# Reading mutations in a minibinder against a C2 domain protein

The target is a C2 domain-containing protein from Anaeramoeba flamelloides. Its binding site consists mainly of β-strands, bordered by loops and a short helical stretch.

Target sequence: MNNLYVRVIEAKGIHGADLGGKSDPYCVLKINDEEINKKRKKKGFEFAGKTSTKTKTLHPKWSETFILETIPGDEETDFLRVQLFDHDKVSNDDSIGMVKIPLSTFVNGQPHDGWYDIKPMKKEKAKGQIHLLVHYCPVGVPFVRRDF

Starting 70-residue minibinder: MEEKLKEELAKYFNVELKNVGNVELTPLPNDKDLPYEFRVLILPKAGDDIEPVYAFVKVSKEAAKEIESQ

Modelled complex:
């Protein structure tokens, strides 16, 4: 299996819904990979990333790094999904928006440092950008990212 | 039981077992299929200025029970 390393650095200009126009944002990261999903469901396992929640901010700064499992050869059809949520809501957190990036973007073996526009996932108003550092590592290549 | 989870994660991510660190469990009572969430530290290589890396894995009740009974 190839490993995808994602540093969720920060977001800026995100939509605020709280009193005072702020949010309590966090991110959830997943790979949309049909074969991995079938194996995980069969074994009762599911892999994701989840940042800490930052309080009362429209410019959250996380700098948190996650490892995600991928299957070699599916990069053309699979994508990294980073979804932002506002934790202020009872029982179900509201979506702030998401970023969906094809894995084929990352397969050149180099770290990818970029800002991505946050898009709506449902009918929410989404705005702002998220800063991600992404490194797609083949099997046997260790993650060494002091230059993040 | 925790060792068994670490062995599975080391296999899934192709890392050495000694590099799978602390495991934190969070129950997810609203998730009927995968009600247990583990946050697992993946230790950086010695000698590098590498930040901590985390894996999150949600597991079914049956899988957690099998791990616990080992």
């Amino acid at each position: 299996m190839n490993n995808l390393y994602v540093r969720v650095i920060e977001a800026k200009g995100i939509h605020g819904a709280d009193l005072g126009g702020k949010s309590d944002p966090y991110c959830v990261l997943k790979i949309n990979d049909e074969e991995i999903n079938k194996k995980r469901k069969k074994k009762g396992f599911e892999f994701a990333g989840k940042t800490s929640t930052k309080t009362k901010t429209l410019h959250p700064k996380w700098s948190e790094t996650f490892i995600l499992e991928t299957i070699p050869g599916d990069e053309e059809t699979d994508f990294l999904r980073v979804q932002l949520f506002d934790h202020d809501k009872v029982s179900n957190d509201d979506s702030i928006g998401m970023v969906k990036i094809p894995l084929s973007t990352f397969v050149n073996g180099q770290p990818h440092d970029g800002w991505y526009d946050i898009k709506p996932m449902k009918k929410e108003k989404a705005k702002g950008q998220i800063h991600l550092l992404v490194h797609y590592c083949p099997v046997g290549v260790p993650f060494v990212r002091r230059d993040f | 039981m925790e060792e068994k989870l670490k062995e599975e994660l080391a296999k899934y991510f192709n890392v050495e077992l000694k590099n799978v660190g602390n495991v934190e469990l969070t129950p997810l009572p609203n998730d009927k299929d995968l009600p247990y969430e583990f946050r697992v530290l993946i230790l950086p290589k010695a000698g590098d200025d590498i930040e901590p890396v985390y894996a999150f894995v949600k597991v079914s009740k049956e899988a957690a029970k099998e791990i616990e009974s080992q």

Every structure and binding outcome here comes from computational prediction, and none is measured experimentally. Each variant is made from the baseline, meaning the best design so far, and is compared with it.

## 1. S60Q

Problem: Binder loop residue S60 rests against target G44, their backbones hydrogen bonded. Does S60Q disrupt association with the target?

Solution: Yes, predicted association is disrupted, and no reliable bound arrangement emerges. Glutamine may be too long for this close approach. The baseline stays.

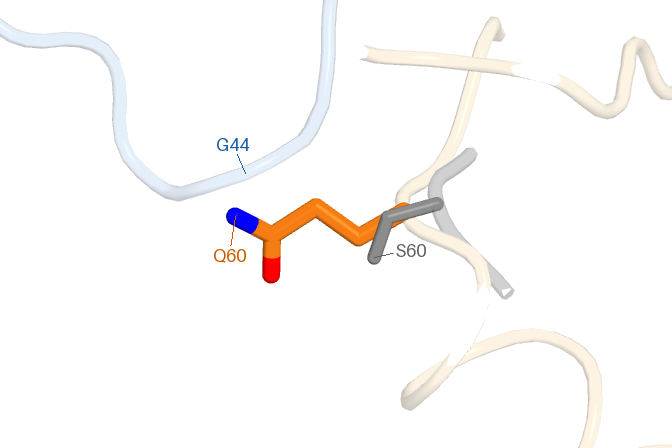
S60Q beside target G44, with the old side chain gray, the new one orange and target residues blue. Only one of the repeated predictions is pictured each time, with dashes for its possible hydrogen bonds; the text follows the consensus of the predictions, so the two can differ.

## 2. E51I/A55G/F56Y

Problem: Binder loop residue E51 forms a salt bridge with target R7 and a hydrogen bond with T65. In binder strand 3, A55 grazes target A48 and I67, while F56 lies against target G49, K50 and F66. Does the binder bind better with E51I/A55G/F56Y?

Solution: No, predicted binding is worse. I51 touches target R7 but loses both polar bonds, Y56 adds a hydrogen bond to the target's K50 backbone, and G55 makes little contact. The lost bonds or a more flexible strand could be responsible.

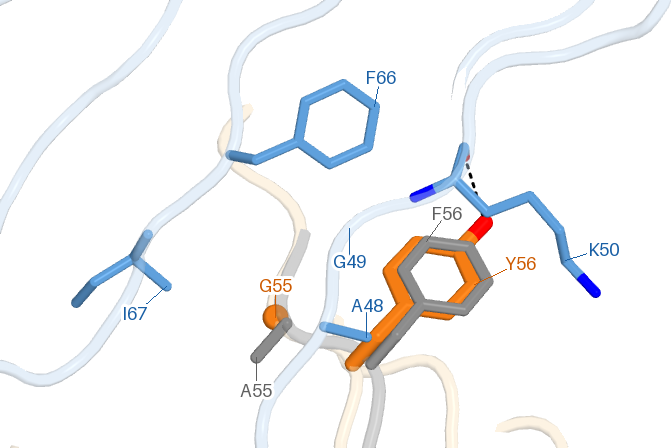
F56Y and A55G with target A48, G49, K50, F66 and I67.

## 3. E51K

Problem: Binder E51 pairs with target R7 and T65. Does E51K alone raise, lower or preserve binding?

Solution: It lowers predicted binding sharply, leaving the binder's placement uncertain. A likely reason is that lysine turns attraction to the target's positive R7 into repulsion.

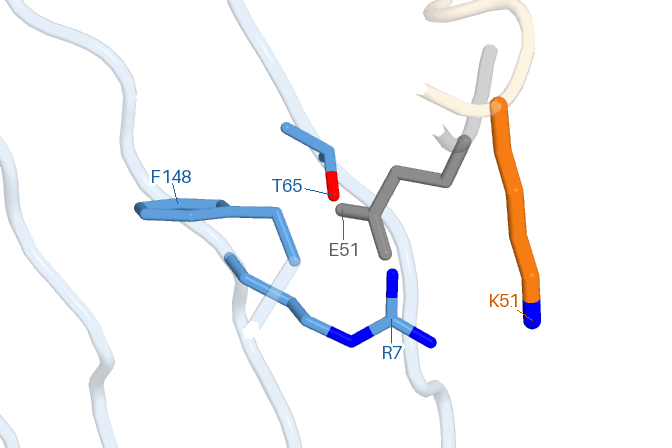
E51K with target R7, T65 and F148.

## 4. F56N/S60K

Problem: Binder F56 covers target G49, K50 and F66, and binder S60 meets target G44. Is the F56N/S60K variant worse at binding than the baseline?

Solution: Yes, it is predicted to be worse, with no dependable complex to inspect. Either losing the aromatic ring or lengthening residue 60 might account for this.

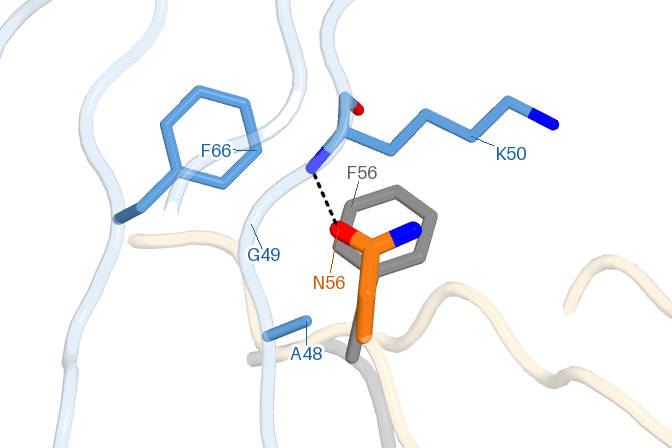
F56N with target A48, G49, K50 and F66.

## 5. L34E/D49E/V59F

Problem: In the binder's loops, L34 contacts target G44 and E46, and D49 brushes target R145 and R146. V59, in binder strand 3, touches target F45. Is L34E/D49E/V59F deleterious to binding?

Solution: Yes, the prediction is strongly deleterious, and the binder cannot be placed reliably. Repulsion from target E46 and crowding at F45 are plausible, but their effects cannot be separated.

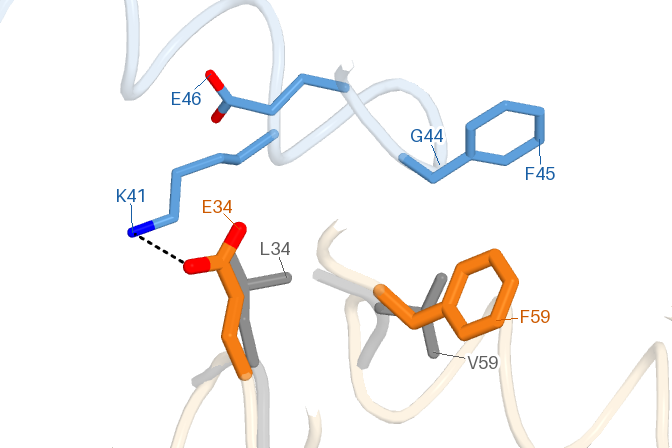
L34E and V59F with target K41, G44, F45 and E46.

## 6. A63L

Problem: A63, in binder helix 2, lightly touches target K43, G44 and F45. Does A63L disrupt association?

Solution: Yes, modelled association weakens, and the bound geometry is uncertain. There may be too little room for leucine between this helix and the target loop.

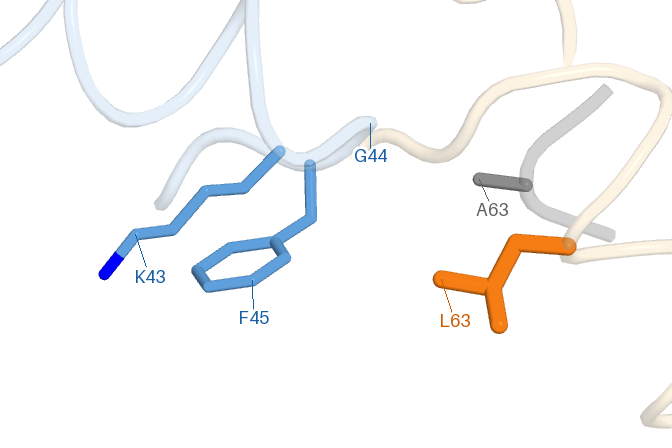
A63L with target K43, G44 and F45.

## 7. L34Q/I42K

Problem: Binder L34 sits against target G44 and E46, while I42, in binder strand 2, just reaches target I67. Is binding better with L34Q/I42K?

Solution: No, it is predicted to be far worse, with no trustworthy placement. Both mutations replace hydrophobic side chains with polar ones, which could harm the interface or the binder's own fold.

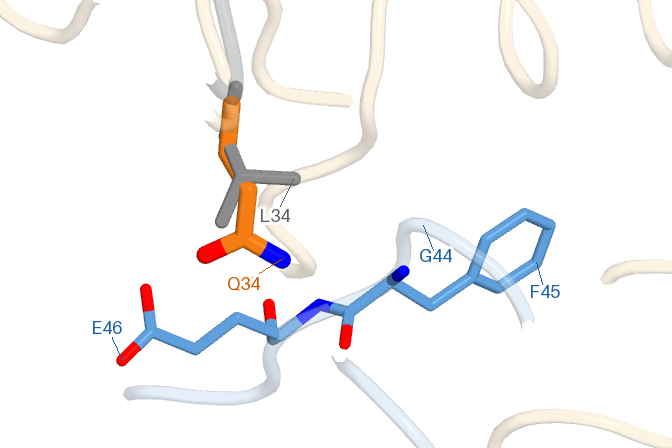
L34Q laid onto the earlier design's pose, with target G44, F45 and E46.

## 8. L34Y

Problem: The baseline is still the starting design, with L34 against target G44 and E46. Does L34Y raise, lower or preserve binding?

Solution: It raises predicted binding and joins the baseline. Y34 lies against target E46, and binder A63 settles onto target G44. The broad ring probably fits this surface better than leucine does.

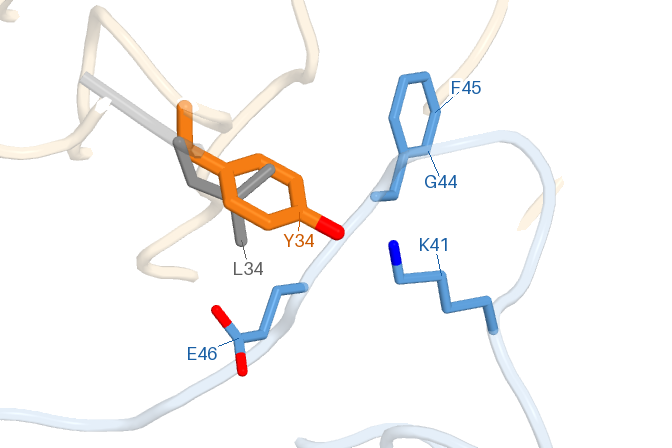
L34Y with target K41, G44, F45 and E46.

## 9. Y12R/V57A

Problem: Y12, in binder helix 1, now touches target F47 and hydrogen bonds to E69. V57, in binder strand 3, contacts target F45 and F47. Does Y12R/V57A bind worse than the baseline?

Solution: No, it is predicted to bind better, and both mutations carry forward. R12 leans on target F45 and forms a salt bridge with E69, while A57 keeps only target F47. Binder Y34 gains a hydrogen bond to target E46, though binder E37 loses its salt bridge to target K50. The new charge pair may outweigh the losses, but neither mutation is tested alone.

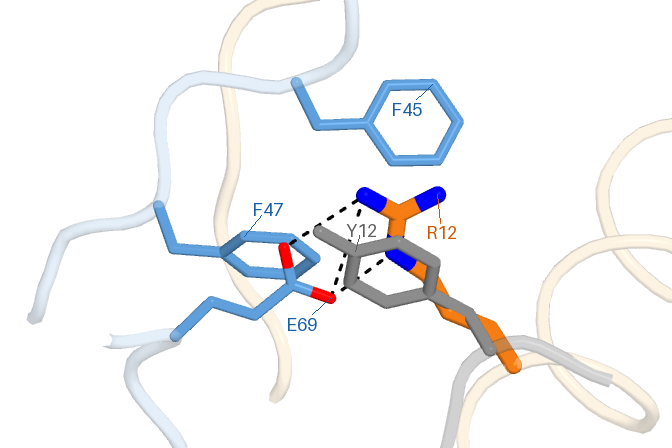
Y12R with target F45, F47 and E69, the old binder laid onto the new pose.

## 10. P44L/A57V

Problem: Binder loop residue P44 skims target F143, and binder A57 touches target F47. Is P44L/A57V deleterious to binding?

Solution: No, it is predicted to be advantageous and becomes the baseline. L44 reaches target Y5 and F143, and the restored V57 again spans target F45 and F47. Added hydrophobic contact at either position could explain the gain.

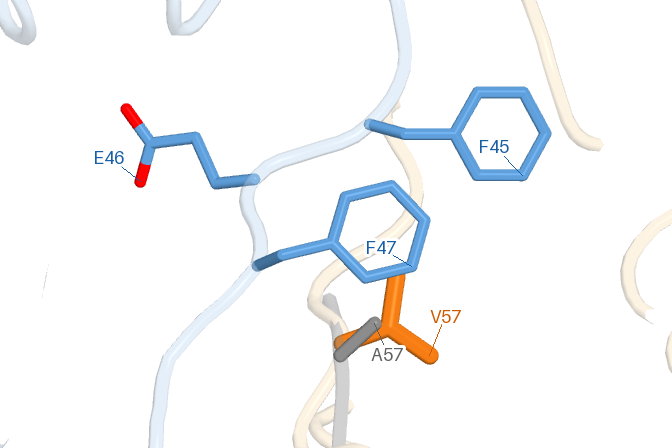
A57V with target F45, E46 and F47.

## 11. E37L/E51D

Problem: In this baseline, E37 in binder strand 2 forms a salt bridge with target K50. Binder E51 pairs with target R7 and R145 and hydrogen bonds to T65. Does E37L/E51D disrupt association?

Solution: Yes, predicted association is severely disrupted. L37 hardly contacts the target, and D51 retains only target R145. Leucine cannot pair with a charge, and aspartate seems too short to reach all of glutamate's partners. Either loss may matter.

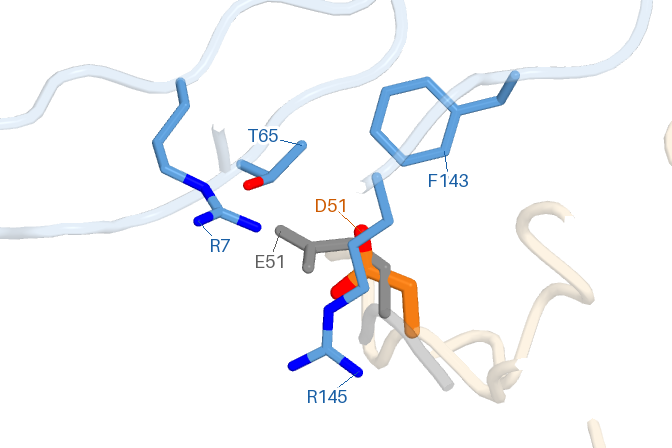
E51D with target R7, T65, F143 and R145.

## 12. R12W/A63S

Problem: Binder R12 touches target F45 and pairs with E69, while binder A63 rests on target G44 and F45. Does the binder bind better with R12W/A63S?

Solution: No, computed binding is far worse. W12 contacts target M1, F47 and E69, with a hydrogen bond replacing the salt bridge. S63 keeps alanine's contacts. The cost may come from the lost charge or from a hydroxyl in a snug space.

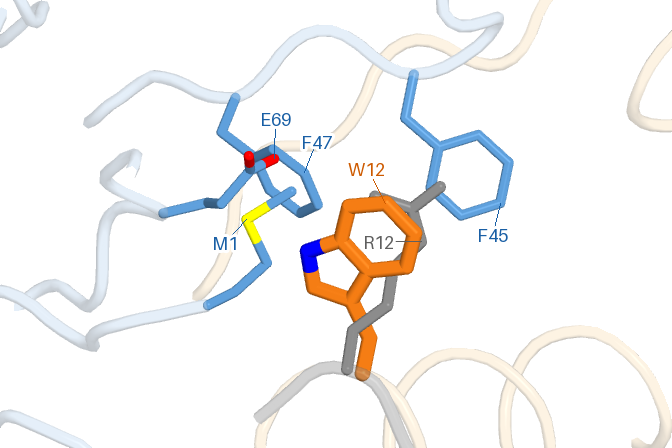
R12W with target M1, F45, F47 and E69.

## 13. I67L

Problem: The binder's own I67, in helix 2, touches target F45. Does I67L raise, lower or preserve binding?

Solution: It roughly preserves predicted binding, and the baseline is unchanged. L67 also meets target F45, suggesting that either hydrophobic shape serves.

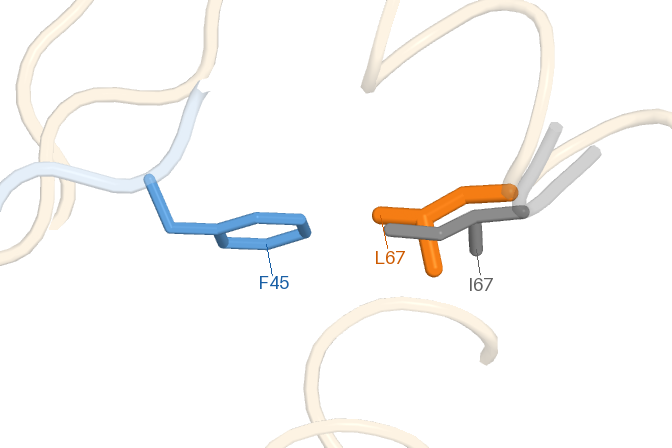
Binder mutation I67L with target F45.

## 14. Y34F

Problem: Binder Y34 lies against target E46. Is the Y34F variant worse at binding than the baseline?

Solution: No, their predicted binding is comparable, and tyrosine stays. F34 keeps the contact with target E46, so the ring appears to matter more than the hydroxyl.

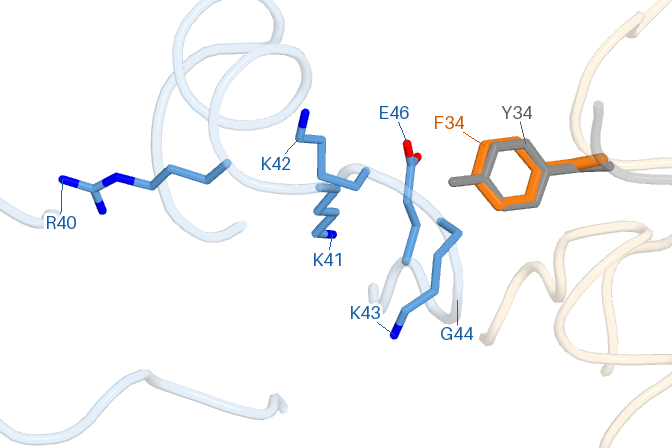
Y34F with target R40, K41, K42, K43, G44 and E46.

## 15. L44P/K45P/I67L

Problem: Binder L44 contacts target Y5 and F143, its loop neighbor K45 has no steady target partner, and binder I67 touches target F45. Is L44P/K45P/I67L deleterious to binding?

Solution: No, it is predicted to be advantageous, and all three mutations enter the baseline. The P44 backbone hydrogen bonds to target R145, which P45 only grazes, and L67 stays on target F45. Binder L43 now meets target F143 and R145, and binder I42 meets target I67. Since I67L alone is about neutral, the adjacent prolines may help by stiffening the loop in a useful shape.

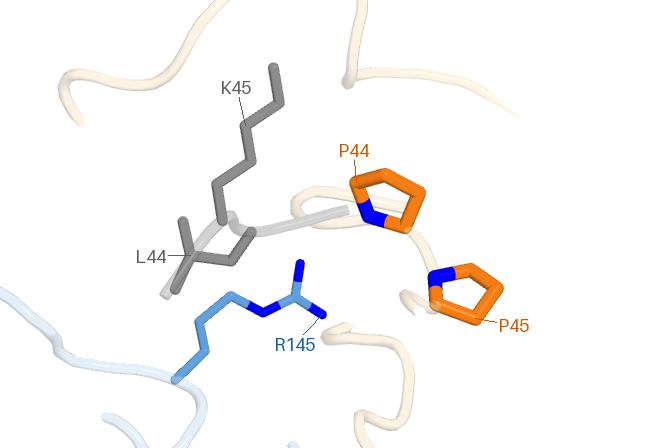
L44P and K45P with target R145, the old binder laid onto the new pose.

## 16. L43R/A63R

Problem: L43, in binder strand 2, contacts target F143 and R145, and binder A63 contacts target G44 and F45. Does L43R/A63R disrupt association?

Solution: Yes, predicted association suffers greatly. R43 has no steady target contact, binder P44 loses its hydrogen bond, and R63 still touches target G44 and F45. Repulsion from target R145 and bulk at binder position 63 are both possible causes.

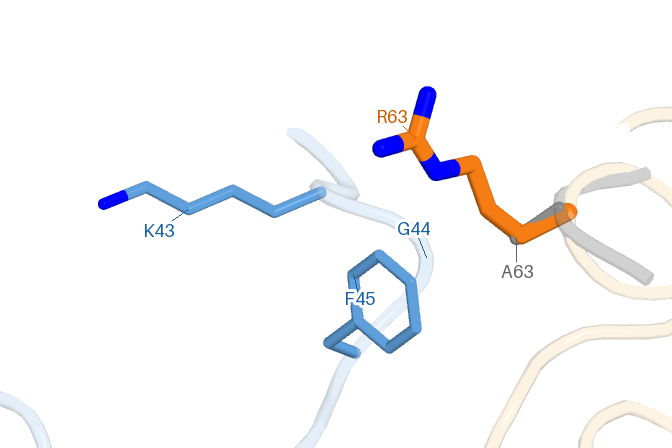
A63R with target K43, G44 and F45.

## 17. A63F

Problem: Binder A63 sits against target G44 and F45. Is binding better with A63F?

Solution: No, it is predicted to be far worse. F63 touches the same residues, binder L5 gains contact with target F45, and binder Y34 loses its hydrogen bond to target E46. These changes hardly explain so large a drop, although the ring may strain the helix's fit.

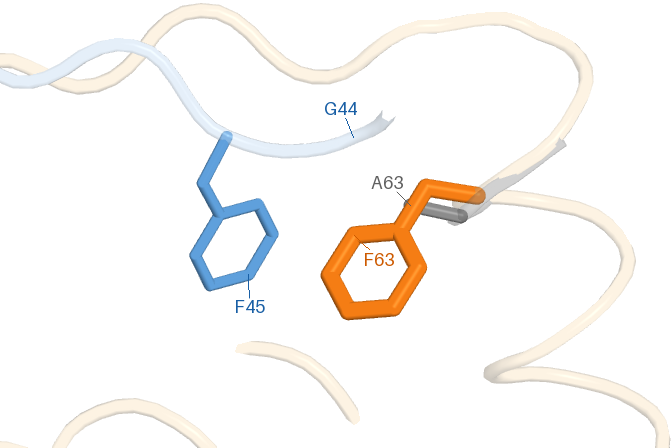
A63F with target G44 and F45.

## The resulting design

Variant 15 is the best overall, with a confidently modelled interface and far better predicted binding than the start. Its net mutations are Y12R/L34Y/K45P/I67L.

Final sequence: MEEKLKEELAKRFNVELKNVGNVELTPLPNDKDYPYEFRVLILPPAGDDIEPVYAFVKVSKEAAKELESQ

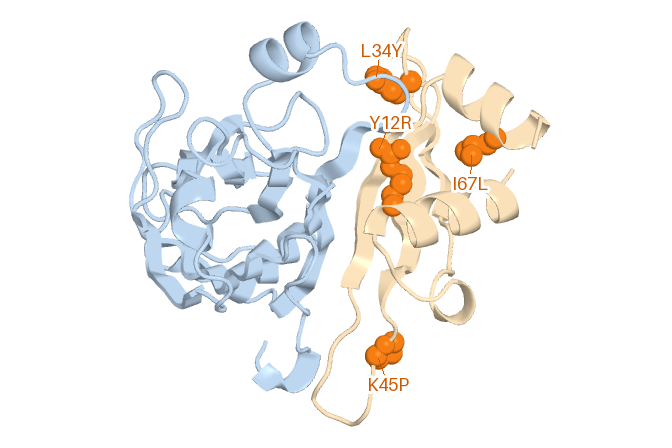
The final complex, with the target pale blue, the binder pale orange and side chains that differ from the start as orange spheres.

## What this target wants from a binder

The predictions favor a binder strand and adjoining loop that pair with the target's backbone: Y54 with target T65 and I67, F56 with target A48, K58 with target E46, and S60 with target G44. Hydrophobic side chains surround this seam. Binder V53 and F56 cover target F66, while binder L9, F13, V57, V59 and L67 gather around target F45 and F47.

At the edges, they favor complementary charges: glutamate at binder position 51 for target R7 and, less certainly, arginine at 12 for target E69 and glutamate at 37 for target K50. They also favor an aromatic ring at binder position 34, and apparently a proline-stiffened loop that presents L43 to target F143 and R145.

Near target G44, the predictions favor the binder's small S60 and A63. The clearest things to avoid are larger side chains at those positions and a positive charge at 51. Polar replacements at binder positions 34, 42 and 43, and asparagine at 56, also fare poorly, though each is seen only alongside other mutations.